User: The target is the PBP GOBP domain containing protein from Asbolus verrucosus.

Target sequence: MKYLGFTLLVIAFAAEILTANGSQPTKEETCATEAGVEQEKVKGFEKGEFYEDSKLKDYVFCLSKKIGFQNDAGDFRNDFLHLISSIGGQKGKAFLSKCAVKKDTPRETAYQFFKCFYNNKLQEQETSSSG

Starting nanobody, numbered sequentially: QVQLVESGGGLVQAGGSLKVSCAASGRTSSIIVMAWFRQAPGKEREFVSGINRGGSTDYADSVKGRFTISRDNTKNTVSLQMDSLKPEDTAVYYCAAATTDRNGNFRPLRSLYWGQGTQVTVSS

Predicted starting complex, target first:
């Protein structure tokens, strides 16, 4: 009976760990794990550092499917394109014509779209703004 | 940060009506579009309806004339009134919001938010 207290302590600690790990991962966490991409490249991509890295492109394609931009075959989703054009009006439509261009593979299509998106900085169409 | 919570899903007979609602919280002034999407079992998620900050609405062809999107800015709520429901309308209905950053830029990988969905089942 000498180690009964230690055993109860370990069981209680394990139960707290299990309850703390009940939350679902984000789409970013899921896609980073599936692609095996280094976090430095993900952070660089968000800052405009566009490495030609296949794991980064797989990450971007995984996210593009989760936000509804592409299907599994890499085709553009018309429903998502409606959202983009609604955001920018005529500028949004011009942006889609420039950036939503099918490339050789679904992941290259996704990567080049979001790179183009970053470089062109789509904004909401202003109704009465002086800016 | 924006959080979206759907409500109002349920079981309804064909020809019936149902209203689903989406309550937004957090940085709601940054929201520029709110929309409804749906996903039936074994199918891809599809656009249903959207409403922008200016009040302009859009609908998928399959729901035009049957569904009506509306917004209550005092409650930060967007609703979808679904009339003349058909078995093919059976799906999980997701609320989505698009936001801008402090400079007014839309960044889709970071500025799209999704609710957890609400089930709508239309029996024949």
């Amino acid at each position: 009976m000498k180690y009964l207290g230690f055993t109860l302590l370990v069981i209680a600690f394990a139960a707290e760990i299990l309850t703390a790990n009940g939350s679902q991962p984000t789409k970013e966490e899921t896609c980073a794990t599936e692609a095996g991409v280094e976090q430095e490249k993900v952070k660089g991509f968000e800052k405009g550092e566009f490495y030609e890295d296949s794991k980064l492109k797989d990450y971007v394609f995984c996210l593009s499917k989760k936000i509804g931009f592409q299907n599994d075959a890499g085709d553009f989703r018309n429903d998502f394109l409606h959202l983009i054009s609604s955001i920018g009006g005529q500028k949004g439509k011009a942006f889609l014509s420039k950036c939503a261009v099918k490339k050789d593979t679904p992941r290259e299509t996704a990567y080049q779209f979001f790179k183009c998106f970053y470089n062109n900085k789509l904004q909401e169409q202003e109704t009465s703004s002086s800016g | 940060q924006v959080q979206l919570v759907e409500s109002g899903g349920g079981l309804v007979q064909a020809g019936g009506s149902l209203k689903v609602s989406c309550a937004a919280s957090g940085r709601t002034s940054s929201i520029i579009v709110m929309a409804w999407f749906r996903q039936a079992p074994g199918k891809e998620r599809e656009f249903v309806s959207g409403i922008n900050r200016g009040g302009s609405t859009d609908y998928a062809d399959s729901v035009k004339g049957r569904f009506t999107i509306s917004r209550d800015n005092t409650k930060n709520t967007v609703s979808l009134q679904m009339d003349s429901l058909k078995p093919e309308d059976t799906a999980v209905y997701y609320c989505a919001a698009a936001t801008t950053d402090r400079n007014g830029n839309f960044r889709p990988l970071r500025s799209l938010y999704w609710g957890q969905g609400t089930q709508v089942t239309v029996s024949s």

Expert: All structures and changes in binding described here are computed, not measured.

User: True or false: the N103Y mutant would outperform the starting design in binding the target.

Expert: False, the two are predicted to tie. In the binder's CDR3, Asn103 makes a backbone hydrogen bond to the target's Gln123. Tyrosine keeps no lasting contact, so that bond seems dispensable. The starting design remains the reference.

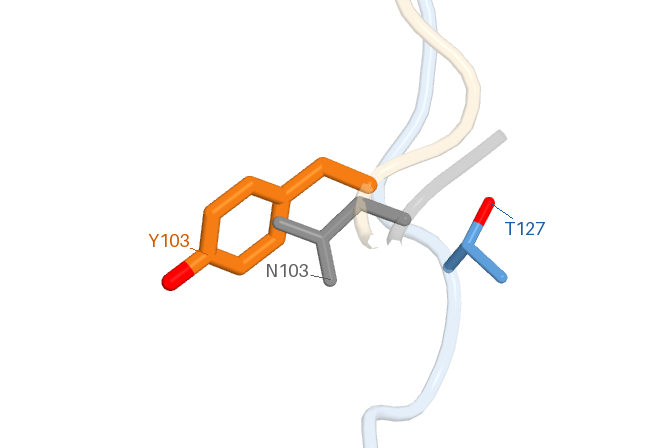
N103Y near the target's Thr127, with the old side chain gray, the new one orange and target residues blue. Only one of the repeated predictions is pictured each time, with dashes for its possible hydrogen bonds; the discussion ignores those that don't recur across predictions.

User: Would you expect F106T to help this binder engage the target?

Expert: No, it should hinder engagement, and no reliable complex emerges. Phe106 in CDR3 rests against the target's Ile84, Ile87 and Phe117, and its backbone bonds to that of Leu122. Threonine is probably too small and polar for this hydrophobic patch.

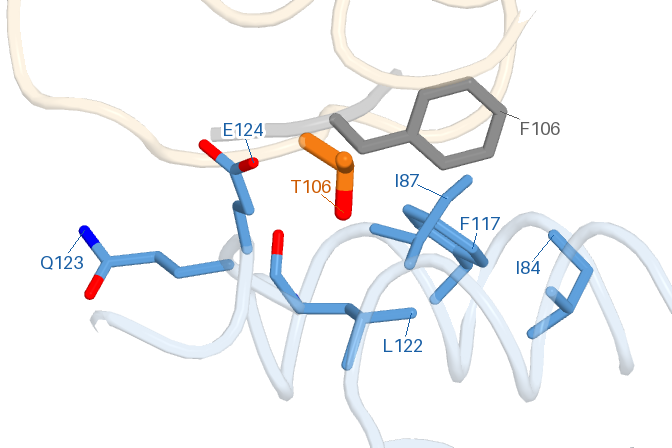
F106T overlaid on the earlier pose, beside the target's Ile84, Ile87, Phe117 and Leu122.

User: How should R107D rank against the reference?

Expert: Level with it, in the predictions. Arg107 in CDR3 sits near the target's similarly charged Lys121, whereas aspartate hydrogen bonds to the target's Tyr118. But the binder shifts, trading contacts elsewhere, which may cancel any benefit. Arginine stays.

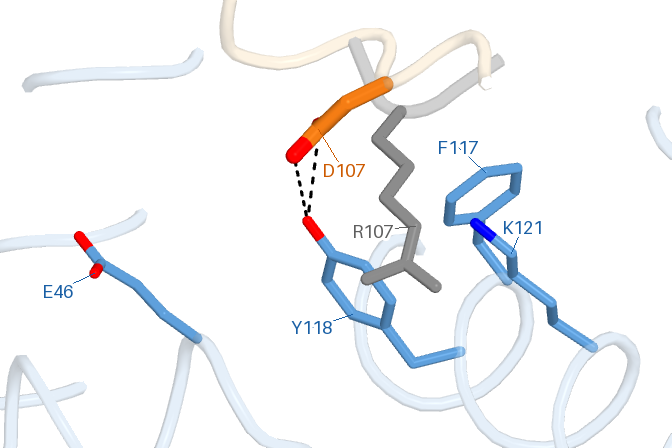
R107D with the target's Tyr118 and Lys121.

User: True or false: relative to the reference, G104D+L109M+L112T would favor binding.

Expert: False; it is predicted to disfavor binding, with no dependable placement. Within CDR3, Gly104 only grazes the target, Leu109 contacts its Phe45, Leu63 and Phe114, and Leu112 its Ile67 and Phe80. Threonine may weaken that hydrophobic packing, but no edit can be singled out.

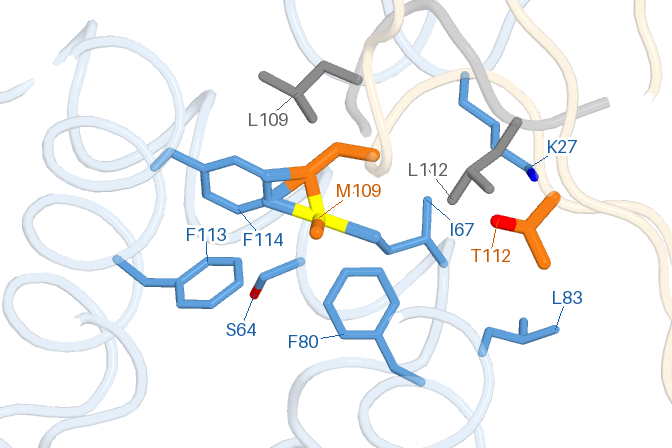
L109M and L112T with target residues including Ile67, Phe80 and Phe114.

User: True or false: N52S+F106V+L109Y would outperform the reference.

Expert: False, it is expected to underperform, again without a trustworthy complex. Asn52 in CDR2 only brushes the target's Ser86, while the other edits replace well-packed side chains. Given F106T, losing the Phe106 ring is a plausible cause.

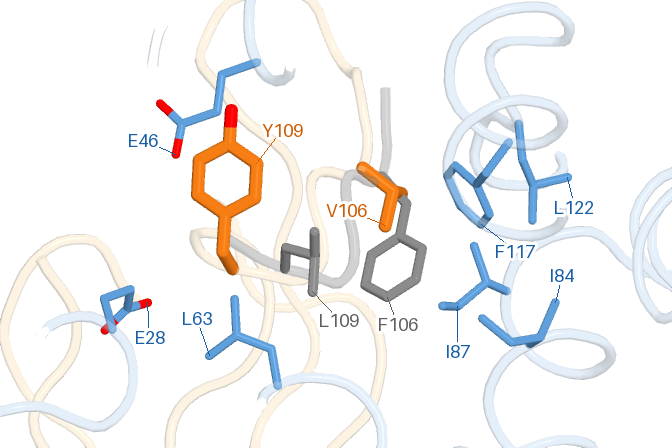
L109Y and F106V overlaid on the earlier pose, near the target's Leu63, Ile87 and Phe117.

User: Would you expect L109Y alone to help?

Expert: No, predicted engagement seems unaffected. Tyrosine keeps leucine's contacts with the target's Phe45, Leu63 and Phe114, reaches Glu46 and hydrogen bonds to Tyr118, but some contacts elsewhere disappear. Leucine stays, and this tolerance casts more suspicion on F106V in the previous mutant.

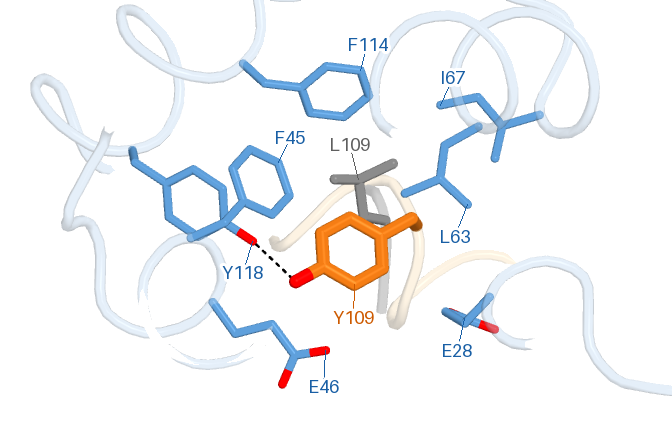
L109Y among the target's Phe45, Leu63, Phe114 and Tyr118.

User: Where should V33Y rank?

Expert: Above the reference in predicted binding, so it becomes the new reference. At this CDR1 position both side chains meet the target's Leu83, Ser86 and Ile87, but the ring may cover that helix surface more fully. The binder also shifts, losing some contacts while its Glu44 hydrogen bonds to the target's Asn78 and its Trp114 to the target's Ile67 backbone.

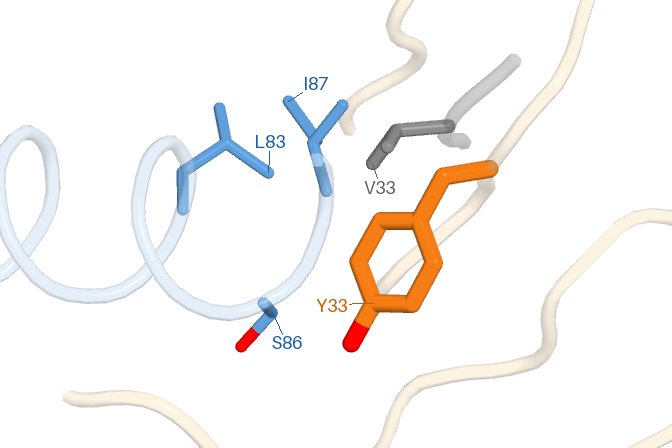
V33Y against the target's Leu83, Ser86 and Ile87.

User: True or false: adding T99V would favor binding.

Expert: False; predicted binding is essentially unaffected. Neither side chain at this CDR3 position holds onto the target. The binder's Arg107 no longer sits close to the target's Lys121, to no evident advantage, and threonine stays.

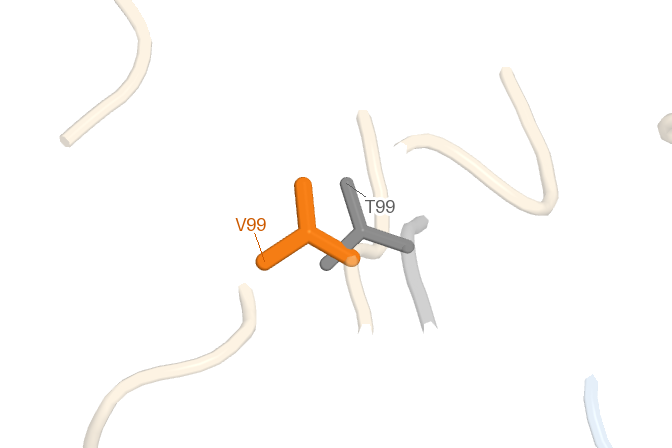
T99V, with no target residue near enough to draw.

User: True or false: S111G would outperform the reference.

Expert: True, by a large predicted margin, and it joins V33Y in the reference. Neither serine nor glycine makes a stable target contact, so the effect looks indirect. Glycine allows more backbone conformations and may let CDR3 settle better. Consistent with that, the backbones of the binder's Gly104 and Arg110 gain hydrogen bonds to the target's Glu124 and Lys27, respectively.

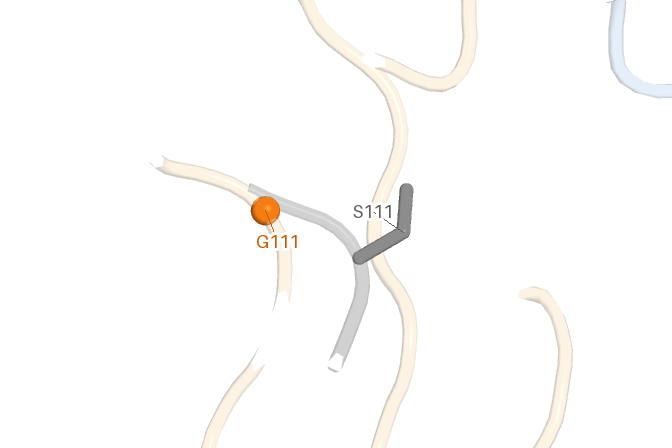
S111G, with no target residue within drawing range.

User: Would you expect G54H+S56L+R102E to help?

Expert: No, modelled engagement is about the same, so the reference stands. None of the original residues has a lasting target contact. In CDR2, Leu56 now lies against the target's Thr127 and Ser128 and His54 skims the same loop, while Glu102 in CDR3 stays uninvolved. Losing the backbone bonds from the binder's Gly104 and Phe106 may offset the gain.

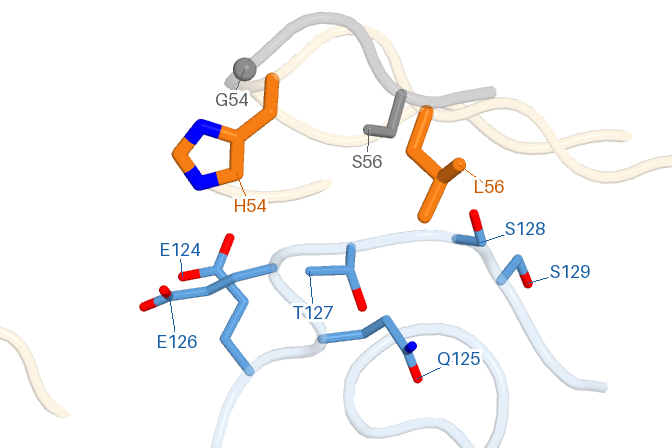
S56L and G54H beside the target loop from Glu124 to Ser129.

User: How should P108M+L109M+R110W rank?

Expert: Below the reference, as predicted. In CDR3, Met108 touches more hydrophobic target residues than proline, and Met109 keeps most of leucine's partners. Trp110 hydrogen bonds to the target's Glu46 but gives up arginine's salt bridges to Glu28 and Glu46. The lost charge or proline's lost rigidity could outweigh the extra packing.

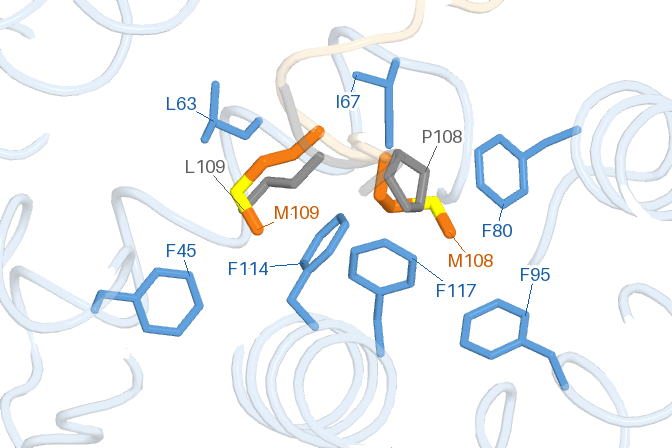
P108M and L109M among the target's Phe45, Leu63, Phe80, Phe114 and Phe117.

User: True or false: on the current reference, N103Y would favor binding.

Expert: False; the prediction is again about unchanged. Asparagine and tyrosine both merely graze the target's Gln123, so the ring has little to offer, and it is not kept.

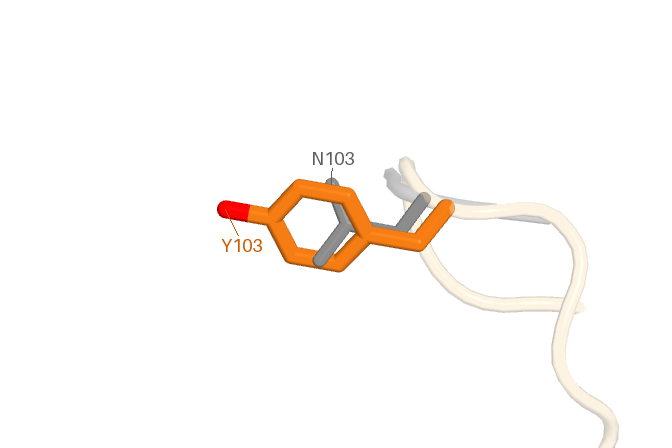
N103Y, with no target residue close enough to show.

User: True or false: T99V would now outperform the reference.

Expert: False, a tie is expected. Position 99 still has no persistent target contact, so replacing a hydroxyl with a methyl seems to matter little.

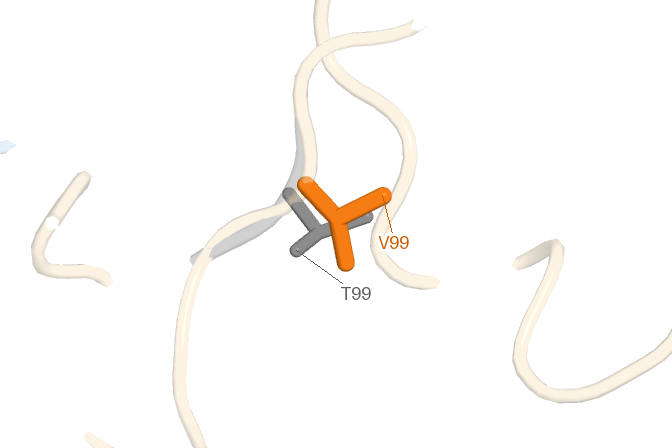
T99V, shown without target residues because none is close enough.

User: Would you expect T57S to help?

Expert: No, engagement looks unaffected in the model. Neither threonine nor serine at this CDR2 position engages the target steadily, and the reference stays.

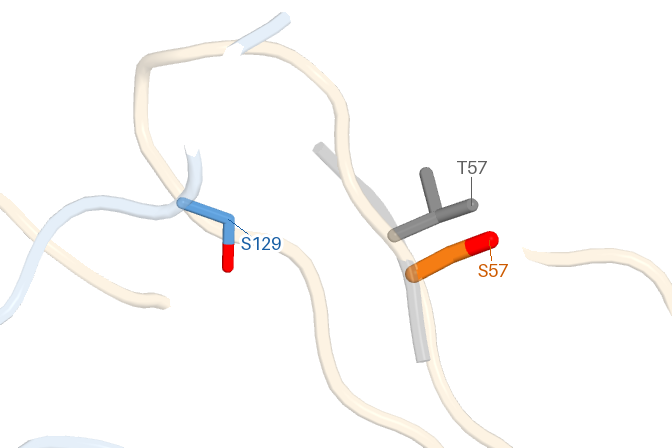
T57S near the target's Ser129.

User: How should F106E+L112Y+Y113E rank?

Expert: Far below the reference in predicted binding, with the binder docked differently. Glu106 just brushes the target's Ile87, abandoning phenylalanine's hydrophobic patch. Tyr112 keeps the target's Leu83 but loses Ile67 and Phe80, and Glu113 loses a faint touch on its Lys27. A charge at position 106 is a likely problem, though not isolated here.

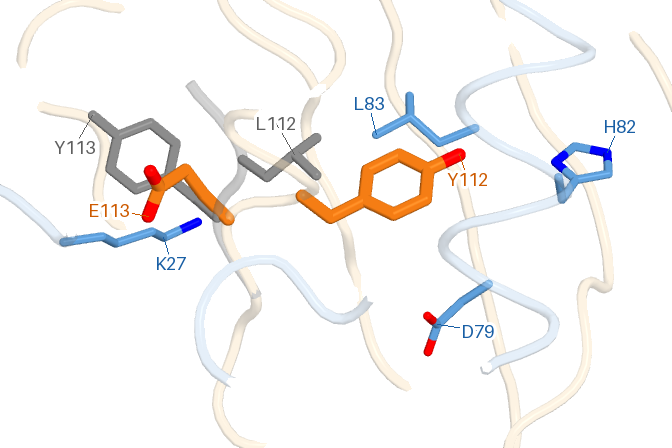
L112Y and Y113E, with the old binder overlaid on the new pose, near the target's Lys27, Asp79, His82 and Leu83.

User: True or false: G50Y+G104Y+L112W would favor binding.

Expert: False; it is predicted to disfavor binding strongly. Tyr50 in CDR2 newly meets the target's Leu83, Ser86 and Ile87, while the binder shifts and its Tyr33 loses Leu83 and Ser86, suggesting the rings compete. Tyr104 lacks glycine's backbone bond to the target's Glu124, though Trp112 keeps leucine's partners. The combined bulk may be too much.

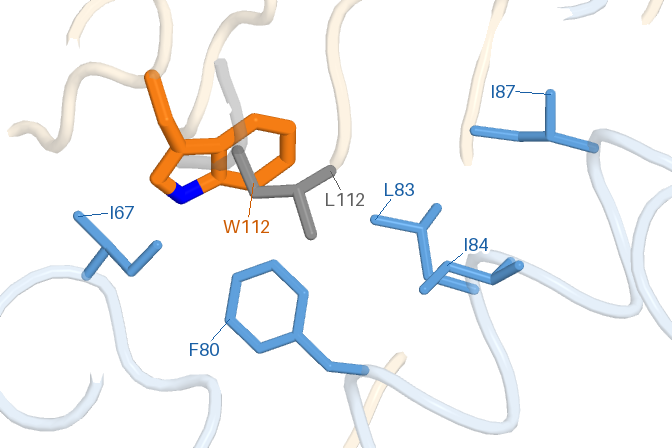
L112W with target residues including Ile67, Phe80 and Leu83.

User: True or false: A35G+G54H+S56L would outperform the reference.

Expert: True, it is predicted to, and all three edits are kept. Position 35 in CDR1 stays clear of the target. Previously uninvolved, position 56 now leans on the target's Gln125 and Thr127, and position 54 grazes Glu124. The binder's Tyr33 gains a hydrogen bond to the target's Ser86, and its Asn52 one to the Gln125 backbone, though some other contacts go. The same CDR2 pair only tied alongside R102E, so Gly35 may make useful room, or Glu102 may have been a drag.

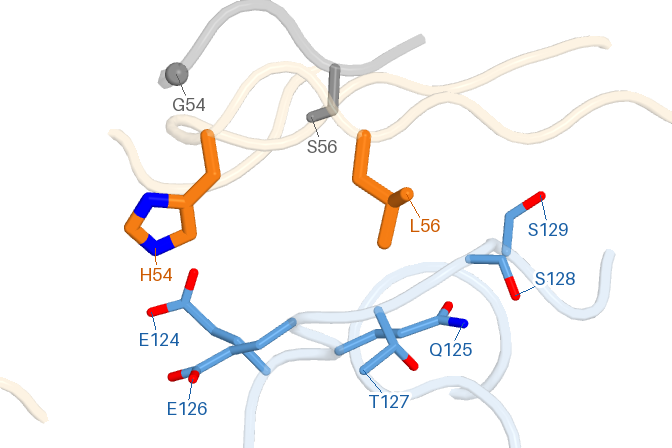
S56L and G54H alongside the target's Glu124, Gln125 and Thr127.

User: Which design is best overall?

Expert: The one carrying V33Y+A35G+G54H+S56L+S111G. It is predicted to bind far better than the start, with a confidently modelled interface.

Its sequence: QVQLVESGGGLVQAGGSLKVSCAASGRTSSIIYMGWFRQAPGKEREFVSGINRHGLTDYADSVKGRFTISRDNTKNTVSLQMDSLKPEDTAVYYCAAATTDRNGNFRPLRGLYWGQGTQVTVSS

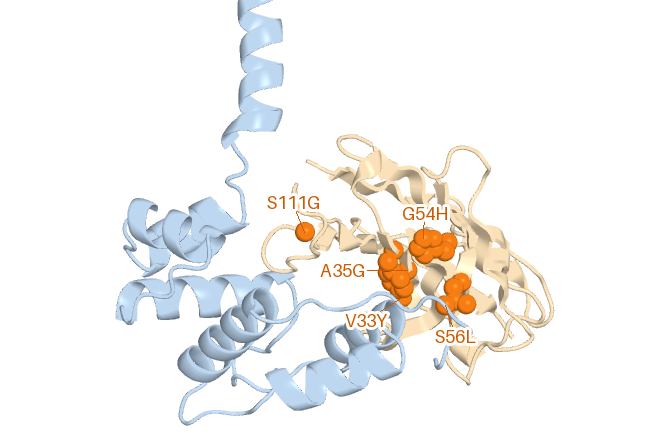
The final complex, with the target pale blue, the binder pale orange and the changed side chains as orange spheres.

User: What does this target want from a binder?

Expert: The predictions favor a hydrophobic CDR3 against the target's helices: Phe106 on Ile87 and Phe117, Pro108 on Phe80, Phe114 and Phe117, Leu109 on Leu63 and Phe114, and Leu112 on Phe80 and Leu83. Tyrosine is tolerated at binder position 109. Positive charges complement this core, with the binder's Arg110 pairing with the target's Glu46, Arg53 with Glu124, and Arg45 with Asp79.

They also favor glycine at binder position 111, probably for loop shape, and tyrosine at 33, covering the target's Leu83, Ser86 and Ile87. Gly35, His54 and Leu56 are supported only as a set, while the edits tried alone at 57, 99, 103 and 107 make little predicted difference.

The clearest thing to avoid is a small or polar replacement for Phe106. Bulk at 50 and 104, and replacing Pro108, Arg110 or Leu112, also look unfavorable, although that evidence comes only from combined edits.